Substitutions in an antibody Fv against the KH domain of ribosomal protein uS3

Our starting design is an antibody Fv modelled across the helices, a loop and the strands of its target, the KH type-2 domain of small ribosomal subunit protein uS3 from Ligilactobacillus salivarius. All structures and binding outcomes here are computed, not measured.

Target: IRKYIESKLADASVSTVEIERAAKRVNISIHTAKPGMVIGKGGSEVEKLRKELNNLTGKRVHINIVEIK

Starting design: VH: QVQLQQSGPRLVRPSQTLSLTCAISGDSISTKYRWWSWIRQSPSRGLEWLGRTETKYKLGNDYAVSVKSRITVNPDTSRNQFTLQLNSVTPEDTALYYCARSEPPGGYPNIEAFDYWGQGTLVTVSS VL: QSALTQPASVSGSPGQSITISCTGTSSDIGGYDNVNWYQQHPDKAPKVLLYEVDERPSGVSSRFSGSKSGNTASLTISGLQAEDQADYHCSSLKGGTYWVFGGGTKLTVL

Folding the sequences together gives this model.
Amino acid sequence: IRKYIESKLADASVSTVEIERAAKRVNISIHTAKPGMVIGKGGSEVEKLRKELNNLTGKRVHINIVEIK
Amino acid sequence: QVQLQQSGPRLVRPSQTLSLTCAISGDSISTKYRWWSWIRQSPSRGLEWLGRTETKYKLGNDYAVSVKSRITVNPDTSRNQFTLQLNSVTPEDTALYYCARSEPPGGYPNIEAFDYWGQGTLVTVSS
Amino acid sequence: QSALTQPASVSGSPGQSITISCTGTSSDIGGYDNVNWYQQHPDKAPKVLLYEVDERPSGVSSRFSGSKSGNTASLTISGLQAEDQADYHCSSLKGGTYWVFGGGTKLTVL
């Protein structure tokens, strides 16, 4: 999961990826200096990422974006 | 307490522009992970999402395909409000128009629920 | 035509359970967990009842539950009460950036 996110978001200046796993849910916090690149127009990029991770993990995925300076 | 207060004319003639305003109190239009939408309701089509704007990251607006050629949603950060403009209206645009906020439960930007709604404005399009 | 199909009406007696269906396609309900349910009483704006298929906001009774299978989402109301008489709307993300709604279901409590 972590390597997939880091590869997918190489241009978004991601510093930290925190992953919390539960029985049917994966919570992911992405720390980035470029939250707009992660979110994308209308949330389209983050929703695409969430769907890809859902397919990879077989679990419901929640993505939280944490802006860093 | 978050409140969305709508204003605008209730009668619009065919071919003219429908314009509505949504004033926000208890929240800021620039708050992250806040999307601001227009949704309309009619007996024949039910609820219909029209479009949204976001101002924190300025990533552009999203519009429903059915109205994309005629719609503009404009944020006004200085007045803490946003507007709907729908051009070239016909009687089929007669509906109860709502503005709404979406904030993902738990703060996740990819999950959207419309948690606060304006009071609604019934707009009639007729000669 | 609404993009999602709901029954026009359902009815039940106090204390019973009822289920309202919402059917779409693989491009909306079948492809996304962004499936919400809204309750709307007469002359009021809709209120979030469920989000993300089956999650309840704070203050929403556990009598309301949701599920989905394939392209169909379901809202179940157990222990039906008179105040549950309202319109119920489903919504789903479609195509990654658009929202679509069902046509709505009028629930009558007999």

Numbering runs sequentially along each chain. The first two heavy-chain binding loops cover target Pro35 to Gly42, while the third lies along target His62 to Ile65. The light chain faces charged target residues, including Arg25, Glu47, Arg50 and Arg60. Each step is compared with the current lead, initially this design.

Problem. Heavy-chain Asn110 rests against target Val46 and Arg50. Does Asn110→Glu improve recognition?

Solution. No, predicted recognition worsens slightly, and the substitution is dropped. The pose is too uncertain to explain why.

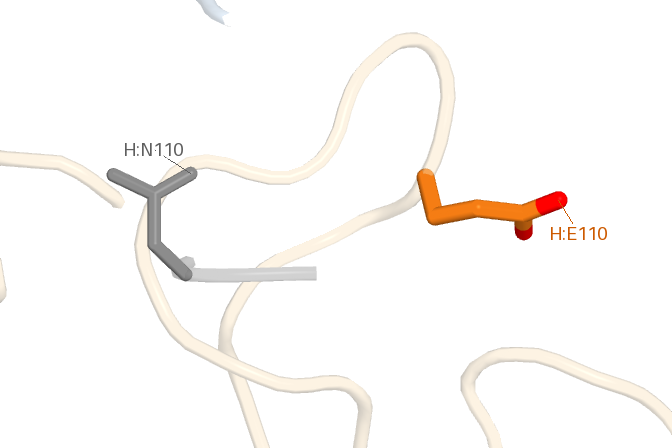
Heavy-chain Asn110→Glu, with the old binder overlaid on the new pose, old side chain gray and new orange; target residues, otherwise blue, are too distant to appear. Each close-up shows one of several predicted models, with close polar atoms joined by dashes; the description keeps to bonds found in a majority of the models.

Problem. Heavy-chain Tyr33 contacts target Ile39 and Ile65; light-chain Asn34 grazes target Glu47 and Arg50. With Tyr33→Val and Asn34→Tyr, does binding drop?

Solution. No, predicted binding holds steady, so neither is kept. Val33 loses steady contact, while Tyr34 presses against both charged residues and hydrogen-bonds to Arg50. Gain and loss may cancel.

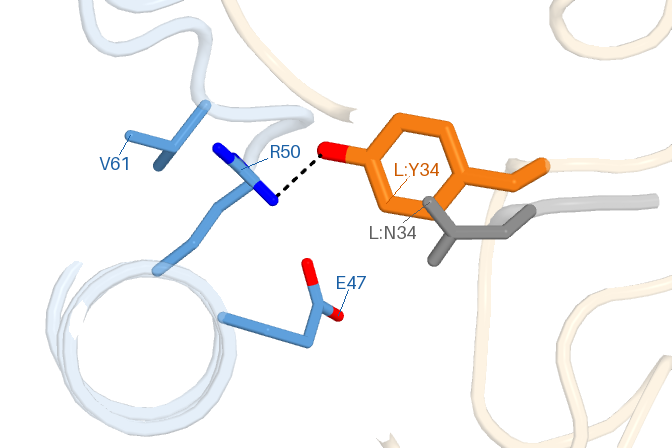
Light-chain Asn34→Tyr with target Glu47, Arg50 and Val61.

Problem. Heavy-chain Thr55 has no lasting target contact, and light-chain Asn34 skims target Glu47 and Arg50. What's the verdict on Thr55→Val with Asn34→Ser?

Solution. Indifferent: no real change is predicted, and the current lead stays. Both replacements remain as peripheral as the originals, which probably explains it.

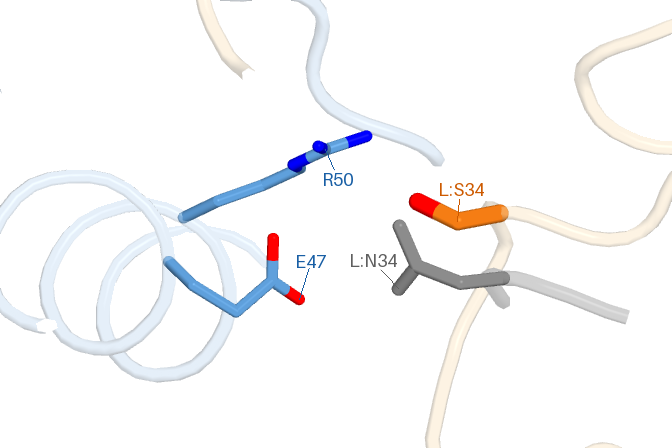
Light-chain Asn34→Ser with target Glu47 and Arg50.

Problem. Heavy-chain Leu59 covers target Gly36, Ile39 and Gly40; heavy-chain Ala113 has no steady partner. Do Leu59→Ile and Ala113→Tyr improve recognition?

Solution. No; modelled recognition is unaffected, and both are set aside. Ile59 retains only Gly36 and Tyr113 stays unengaged, suggesting that leucine's exact shape is dispensable.

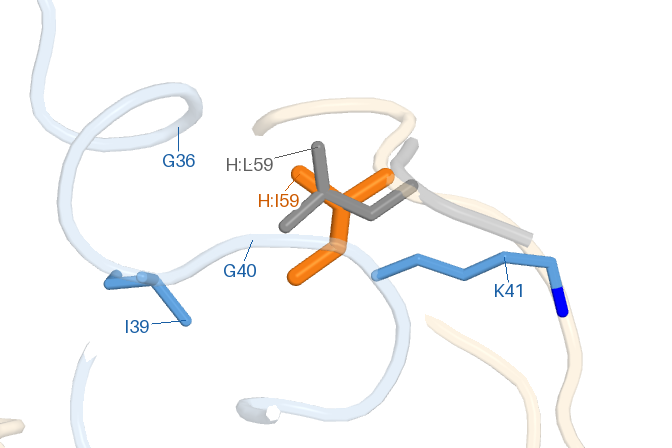
Heavy-chain Leu59→Ile with target Gly36, Ile39, Gly40 and Lys41.

Problem. Light-chain Asp54 forms a salt bridge with target Arg60. Judge Asp54→Trp: does binding drop?

Solution. No, computed binding holds, and Asp54 stays. Tryptophan lies against Arg60, so aromatic packing may compensate for the lost charge pair.

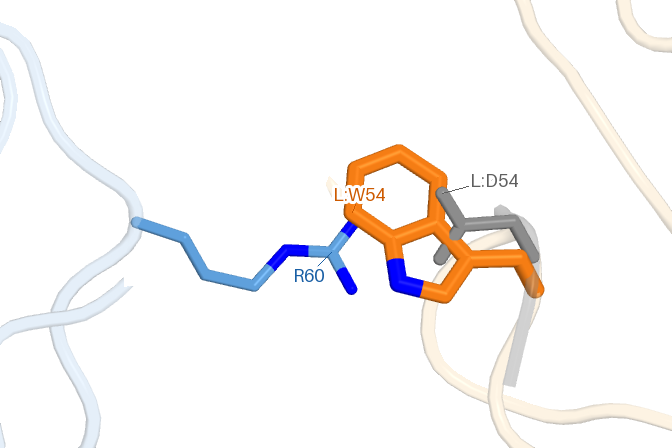
Light-chain Asp54→Trp with target Arg60.

Problem. Heavy-chain Leu59 meets target Gly36, Ile39 and Gly40, while heavy-chain Tyr108 lines target His62, Ile63 and Asn64. What's the verdict on Leu59→Gln with Tyr108→Val?

Solution. Unfavorable: predicted binding is weaker, and the pair is discarded. No reliable pose emerges. Valine may cover the strand poorly, but neither substitution can be blamed alone.

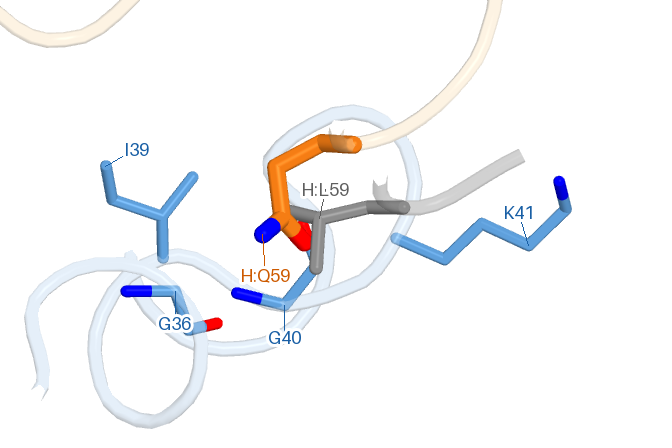
Heavy-chain Leu59→Gln with target Gly36, Ile39, Gly40 and Lys41.

Problem. Take heavy-chain Leu59 again, on that glycine-rich patch. Does Leu59→Asn improve recognition?

Solution. No; predicted recognition is unchanged, and leucine remains. Asparagine hydrogen-bonds to the target backbone at Gly36 and Gly40, but heavy-chain Tyr108 loses its strand packing, possibly offsetting this.

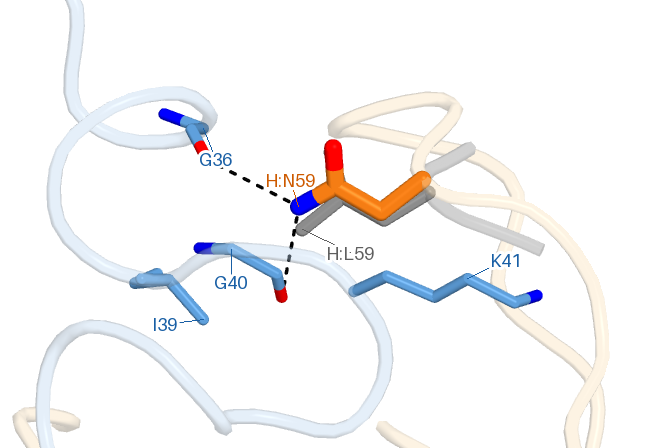
Heavy-chain Leu59→Asn with target Gly36, Ile39, Gly40 and Lys41.

Problem. Heavy-chain Trp35 touches target Gly42; light-chain Glu52 hydrogen-bonds with target Arg60 and His62. With Trp35→Val and Glu52→Trp, does binding drop?

Solution. No, it holds in the model, and neither is adopted. Val35 loses contact, while Trp52 leans on target Arg50 and His62, perhaps replacing what is lost.

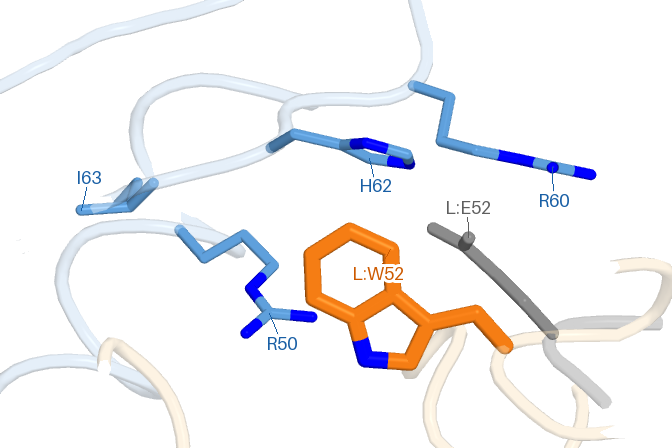
Light-chain Glu52→Trp with target Arg50, Arg60, His62 and Ile63.

Problem. Light-chain Asp33 pairs with target Arg50, and its neighbor Asn34 brushes target Glu47 and Arg50. What's the verdict on Asp33→Glu with Asn34→Tyr?

Solution. Indifferent: expected binding is similar, so the current lead stands. Glu33 switches to target Arg60, and Tyr34 hydrogen-bonds to Glu47 and Arg50. This looks like an even exchange of partners.

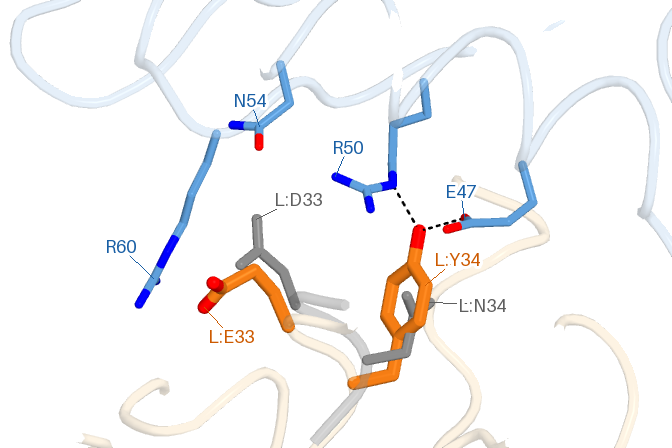
Light-chain Asp33→Glu and Asn34→Tyr with target Glu47, Arg50, Asn54 and Arg60.

Problem. Heavy-chain Leu59 sits on the glycine-rich patch, and light-chain Leu93 on target Glu47. Do Leu59→Glu and Leu93→Asn improve recognition?

Solution. No; predicted recognition is about the same, and both leucines stay. Without a trustworthy pose, contacts offer no explanation.

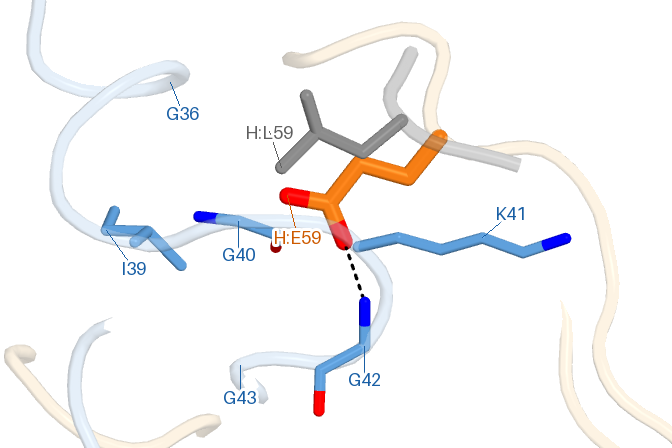
Heavy-chain Leu59→Glu with target Gly36 and Ile39 through Gly43.

Problem. Heavy-chain Arg52 hydrogen-bonds to the backbone of target Gly42. Judge Arg52→Val: does binding drop?

Solution. No, modelled binding is steady, and arginine is retained. Valine makes no lasting contact, but a new salt bridge from heavy-chain Lys32 to target Glu67 may compensate.

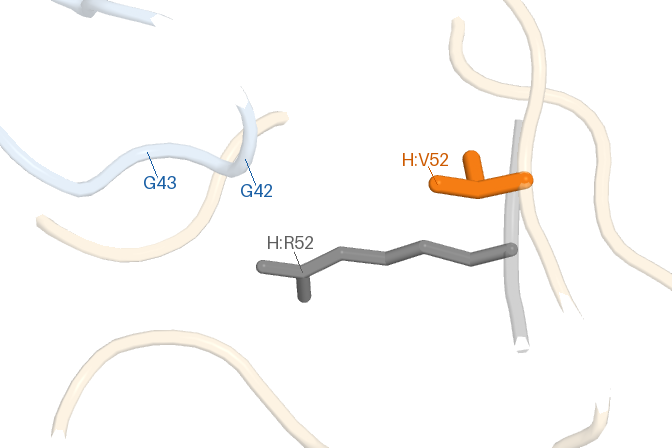
Heavy-chain Arg52→Val with target Gly42 and Gly43.

Problem. Light-chain Glu55 pairs with target Arg25, and light-chain Leu93 contacts target Glu47. What's the verdict on Glu55→Asp with Leu93→Gly?

Solution. Indifferent by prediction, so neither carries forward. Asp55 preserves the salt bridge. Gly93 loses contact, perhaps balanced by heavy-chain Pro105 settling onto target Gly43 and Val46.

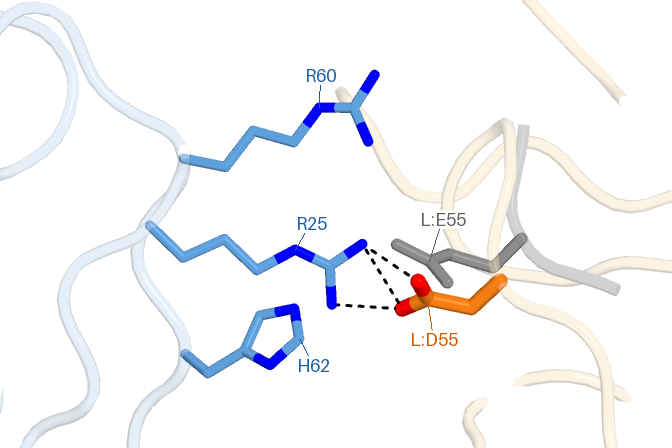
Light-chain Glu55→Asp with target Arg25, Arg60 and His62.

Problem. Heavy-chain Lys56 just reaches target Glu67; light-chain Asp33 pairs with target Arg50. Do Lys56→Tyr and Asp33→Ser improve recognition?

Solution. No; computed recognition is unaffected, leaving the current lead in place. Tyr56 hydrogen-bonds to Glu67 while Ser33 gives up the salt bridge, plausibly an even trade.

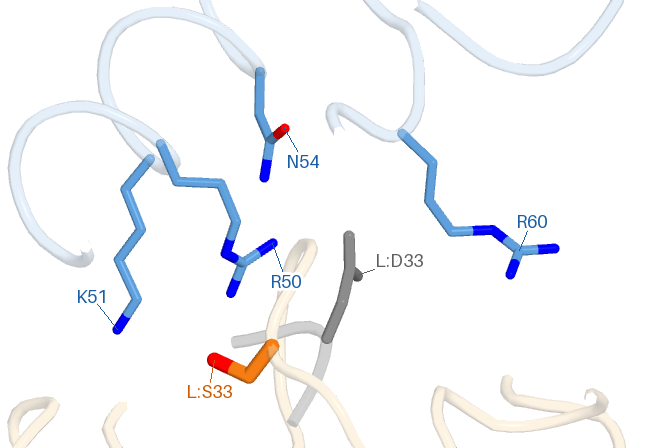
Light-chain Asp33→Ser with target Arg50, Lys51, Asn54 and Arg60.

Problem. Heavy-chain Leu59 covers the glycine-rich patch, and heavy-chain Ile111 touches target His62. With Leu59→Trp and Ile111→Asn, does binding drop?

Solution. No, predicted binding holds; neither is kept. Trp59 extends over target Lys41 and Gly42, Asn111 disengages, and the pose shifts. The broader coverage may only repay contacts lost elsewhere.

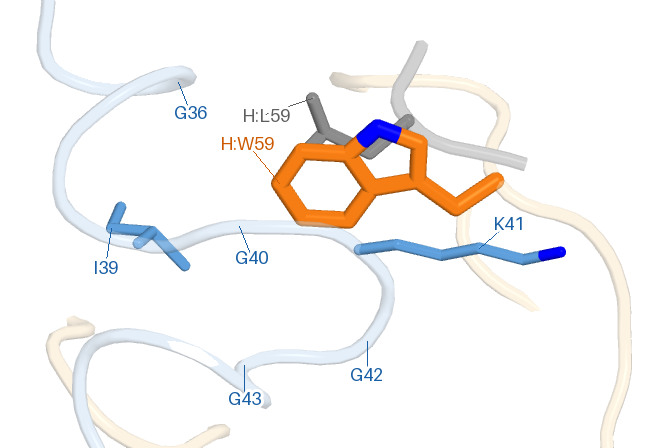
Heavy-chain Leu59→Trp with target Gly36 and Ile39 through Gly43.

Problem. Light-chain Asn34 grazes target Glu47 and Arg50; light-chain Glu52 engages target Arg60 and His62. What's the verdict on Asn34→Tyr with Glu52→Tyr?

Solution. Indifferent: the model shows no real change, and the current lead stays. Both tyrosines hydrogen-bond to Arg50, but the heavy chain loses packing at target Gly36 and Gly40, which may erase any benefit.

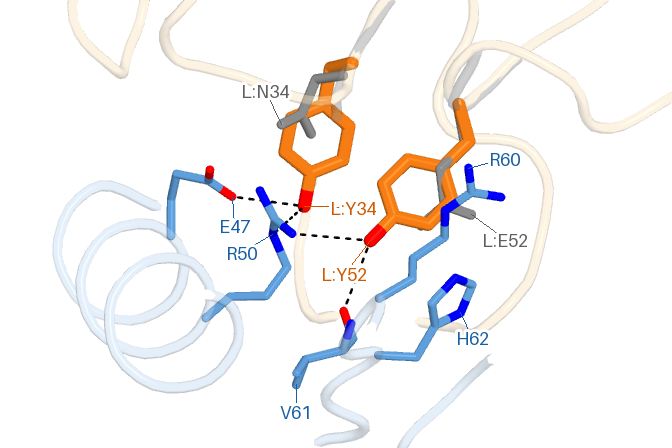
Light-chain Asn34→Tyr and Glu52→Tyr with target Glu47, Arg50, Arg60, Val61 and His62.

Problem. Light-chain Thr97 rests on target Ser44. Does Thr97→Val improve recognition?

Solution. Yes, predicted recognition improves, and this becomes the current lead. Valine still touches Ser44, with a methyl replacing threonine's hydroxyl, so it may be easier to bury. Contacts gained elsewhere may also help: heavy-chain Asp62 pairs with target Lys41, and heavy-chain Trp35 and Pro105 meet target Gly43. These also appear in neutral variants, however, so they are unlikely to be the whole explanation.

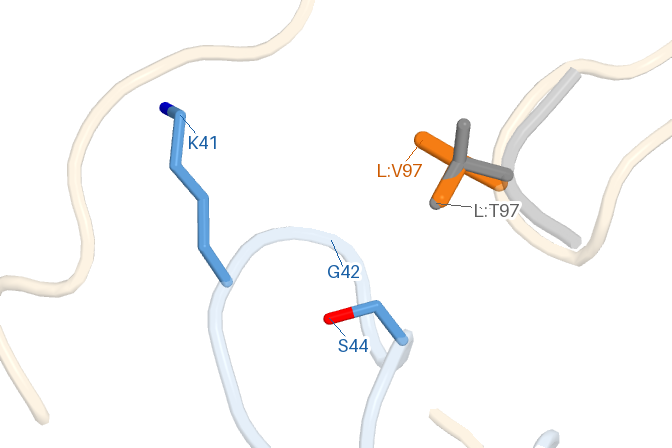
Light-chain Thr97→Val with target Lys41, Gly42 and Ser44.

Problem. In the current lead, light-chain Asp33 pairs with target Arg60, and heavy-chain Ala113 remains unengaged. With Asp33→Glu and Ala113→Gly, does binding drop?

Solution. No, expected binding holds, and neither is adopted. Glu33 keeps the salt bridge and Gly113 finds no steady partner, so the chemistry seems little altered.

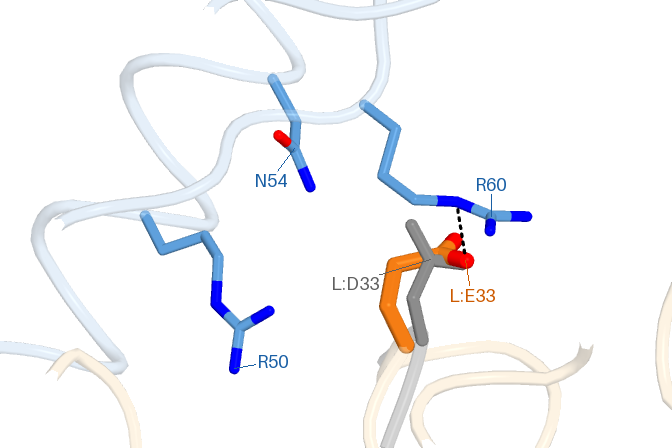
Light-chain Asp33→Glu with target Arg50, Asn54 and Arg60.

Problem. Heavy-chain Asn110 now skims target Arg50, His62 and Ile63. Heavy-chain Glu112 pairs with target Arg50 and lies near target Glu47. What's the verdict on Asn110→Pro with Glu112→Arg?

Solution. Favorable: predicted binding is stronger, and both join the current lead. Pro110 rests on His62, and Arg112 forms a salt bridge with Glu47. Turning repulsion between like charges into attraction is a plausible cause, although this step cannot separate the substitutions.

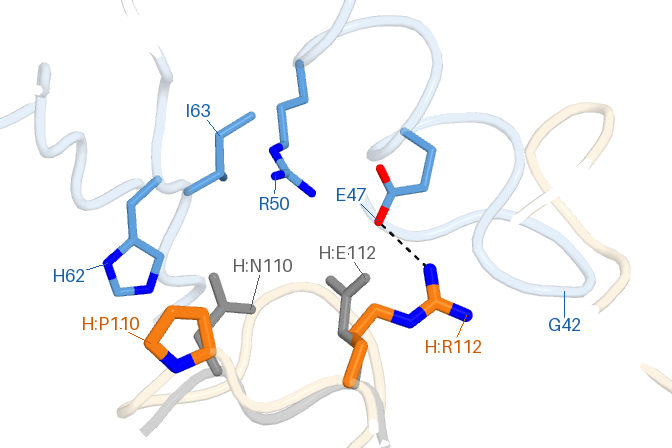
Heavy-chain Asn110→Pro and Glu112→Arg with target Gly42, Glu47, Arg50, His62 and Ile63.

Problem. Heavy-chain Pro110 contacts target His62; light-chain Asp33 now touches target Arg60 without a salt bridge. Do Pro110→Asn and Asp33→Tyr improve recognition?

Solution. Yes, predicted recognition improves slightly, and both are kept. The restored Asn110 only brushes target Ile63, while Tyr33 lies against Arg60. An aromatic ring may suit arginine's flat end better than an unpaired acid does, though its effect is not isolated.

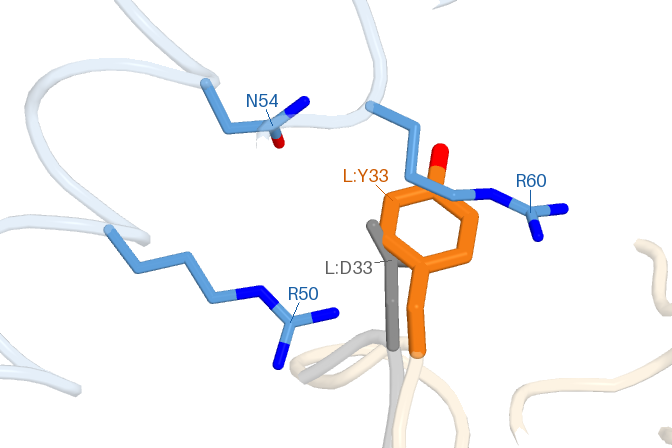
Light-chain Asp33→Tyr with target Arg50, Asn54 and Arg60.

The best design overall carries heavy-chain Glu112→Arg with light-chain Asp33→Tyr and Thr97→Val. It is predicted to bind far better than the start, with moderate confidence in the modelled interface.

Final design: VH: QVQLQQSGPRLVRPSQTLSLTCAISGDSISTKYRWWSWIRQSPSRGLEWLGRTETKYKLGNDYAVSVKSRITVNPDTSRNQFTLQLNSVTPEDTALYYCARSEPPGGYPNIRAFDYWGQGTLVTVSS VL: QSALTQPASVSGSPGQSITISCTGTSSDIGGYYNVNWYQQHPDKAPKVLLYEVDERPSGVSSRFSGSKSGNTASLTISGLQAEDQADYHCSSLKGGVYWVFGGGTKLTVL

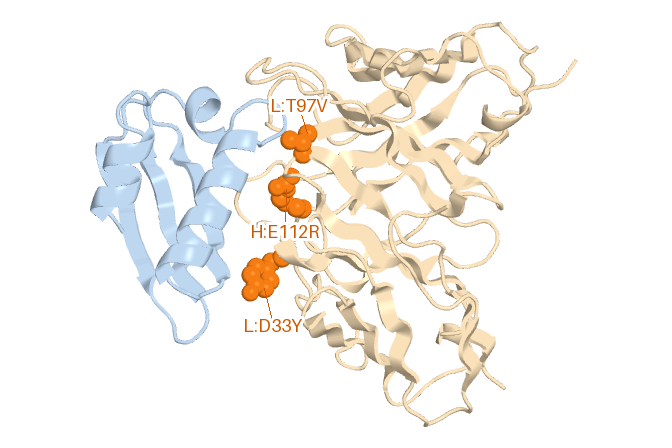
The whole final complex, target pale blue and binder pale orange, with side chains that differ from the start as orange spheres.

So what does this target want? Around its glycine-rich stretch, the predictions favor aromatic and nonpolar cover from heavy-chain Tyr33, Trp35, Tyr57 and Leu59, joined by light-chain Val97 against target Gly42 and Ser44. That valine is the only predicted gain traced to a single substitution.

They also favor matched charges: heavy-chain Arg112 opposite target Glu47, heavy-chain Asp62 opposite target Lys41, and light-chain Asp54 and Glu55 opposite target Arg25. Target Arg60 accepts both an acid and a ring, light-chain Asp54 and Tyr33. Along the strand, heavy-chain Gly106 bonds backbone to backbone with target Ile65, and heavy-chain Tyr108 covers target Asn64.

The predictions argue against glutamate at heavy-chain position 110, probably against it at 112 too, and against combining heavy-chain Leu59→Gln with Tyr108→Val. No variant that changes heavy-chain Leu59 or light-chain Asn34 improves predicted binding, even with added hydrogen bonds, so weigh each new contact against what the rest of the interface gives up.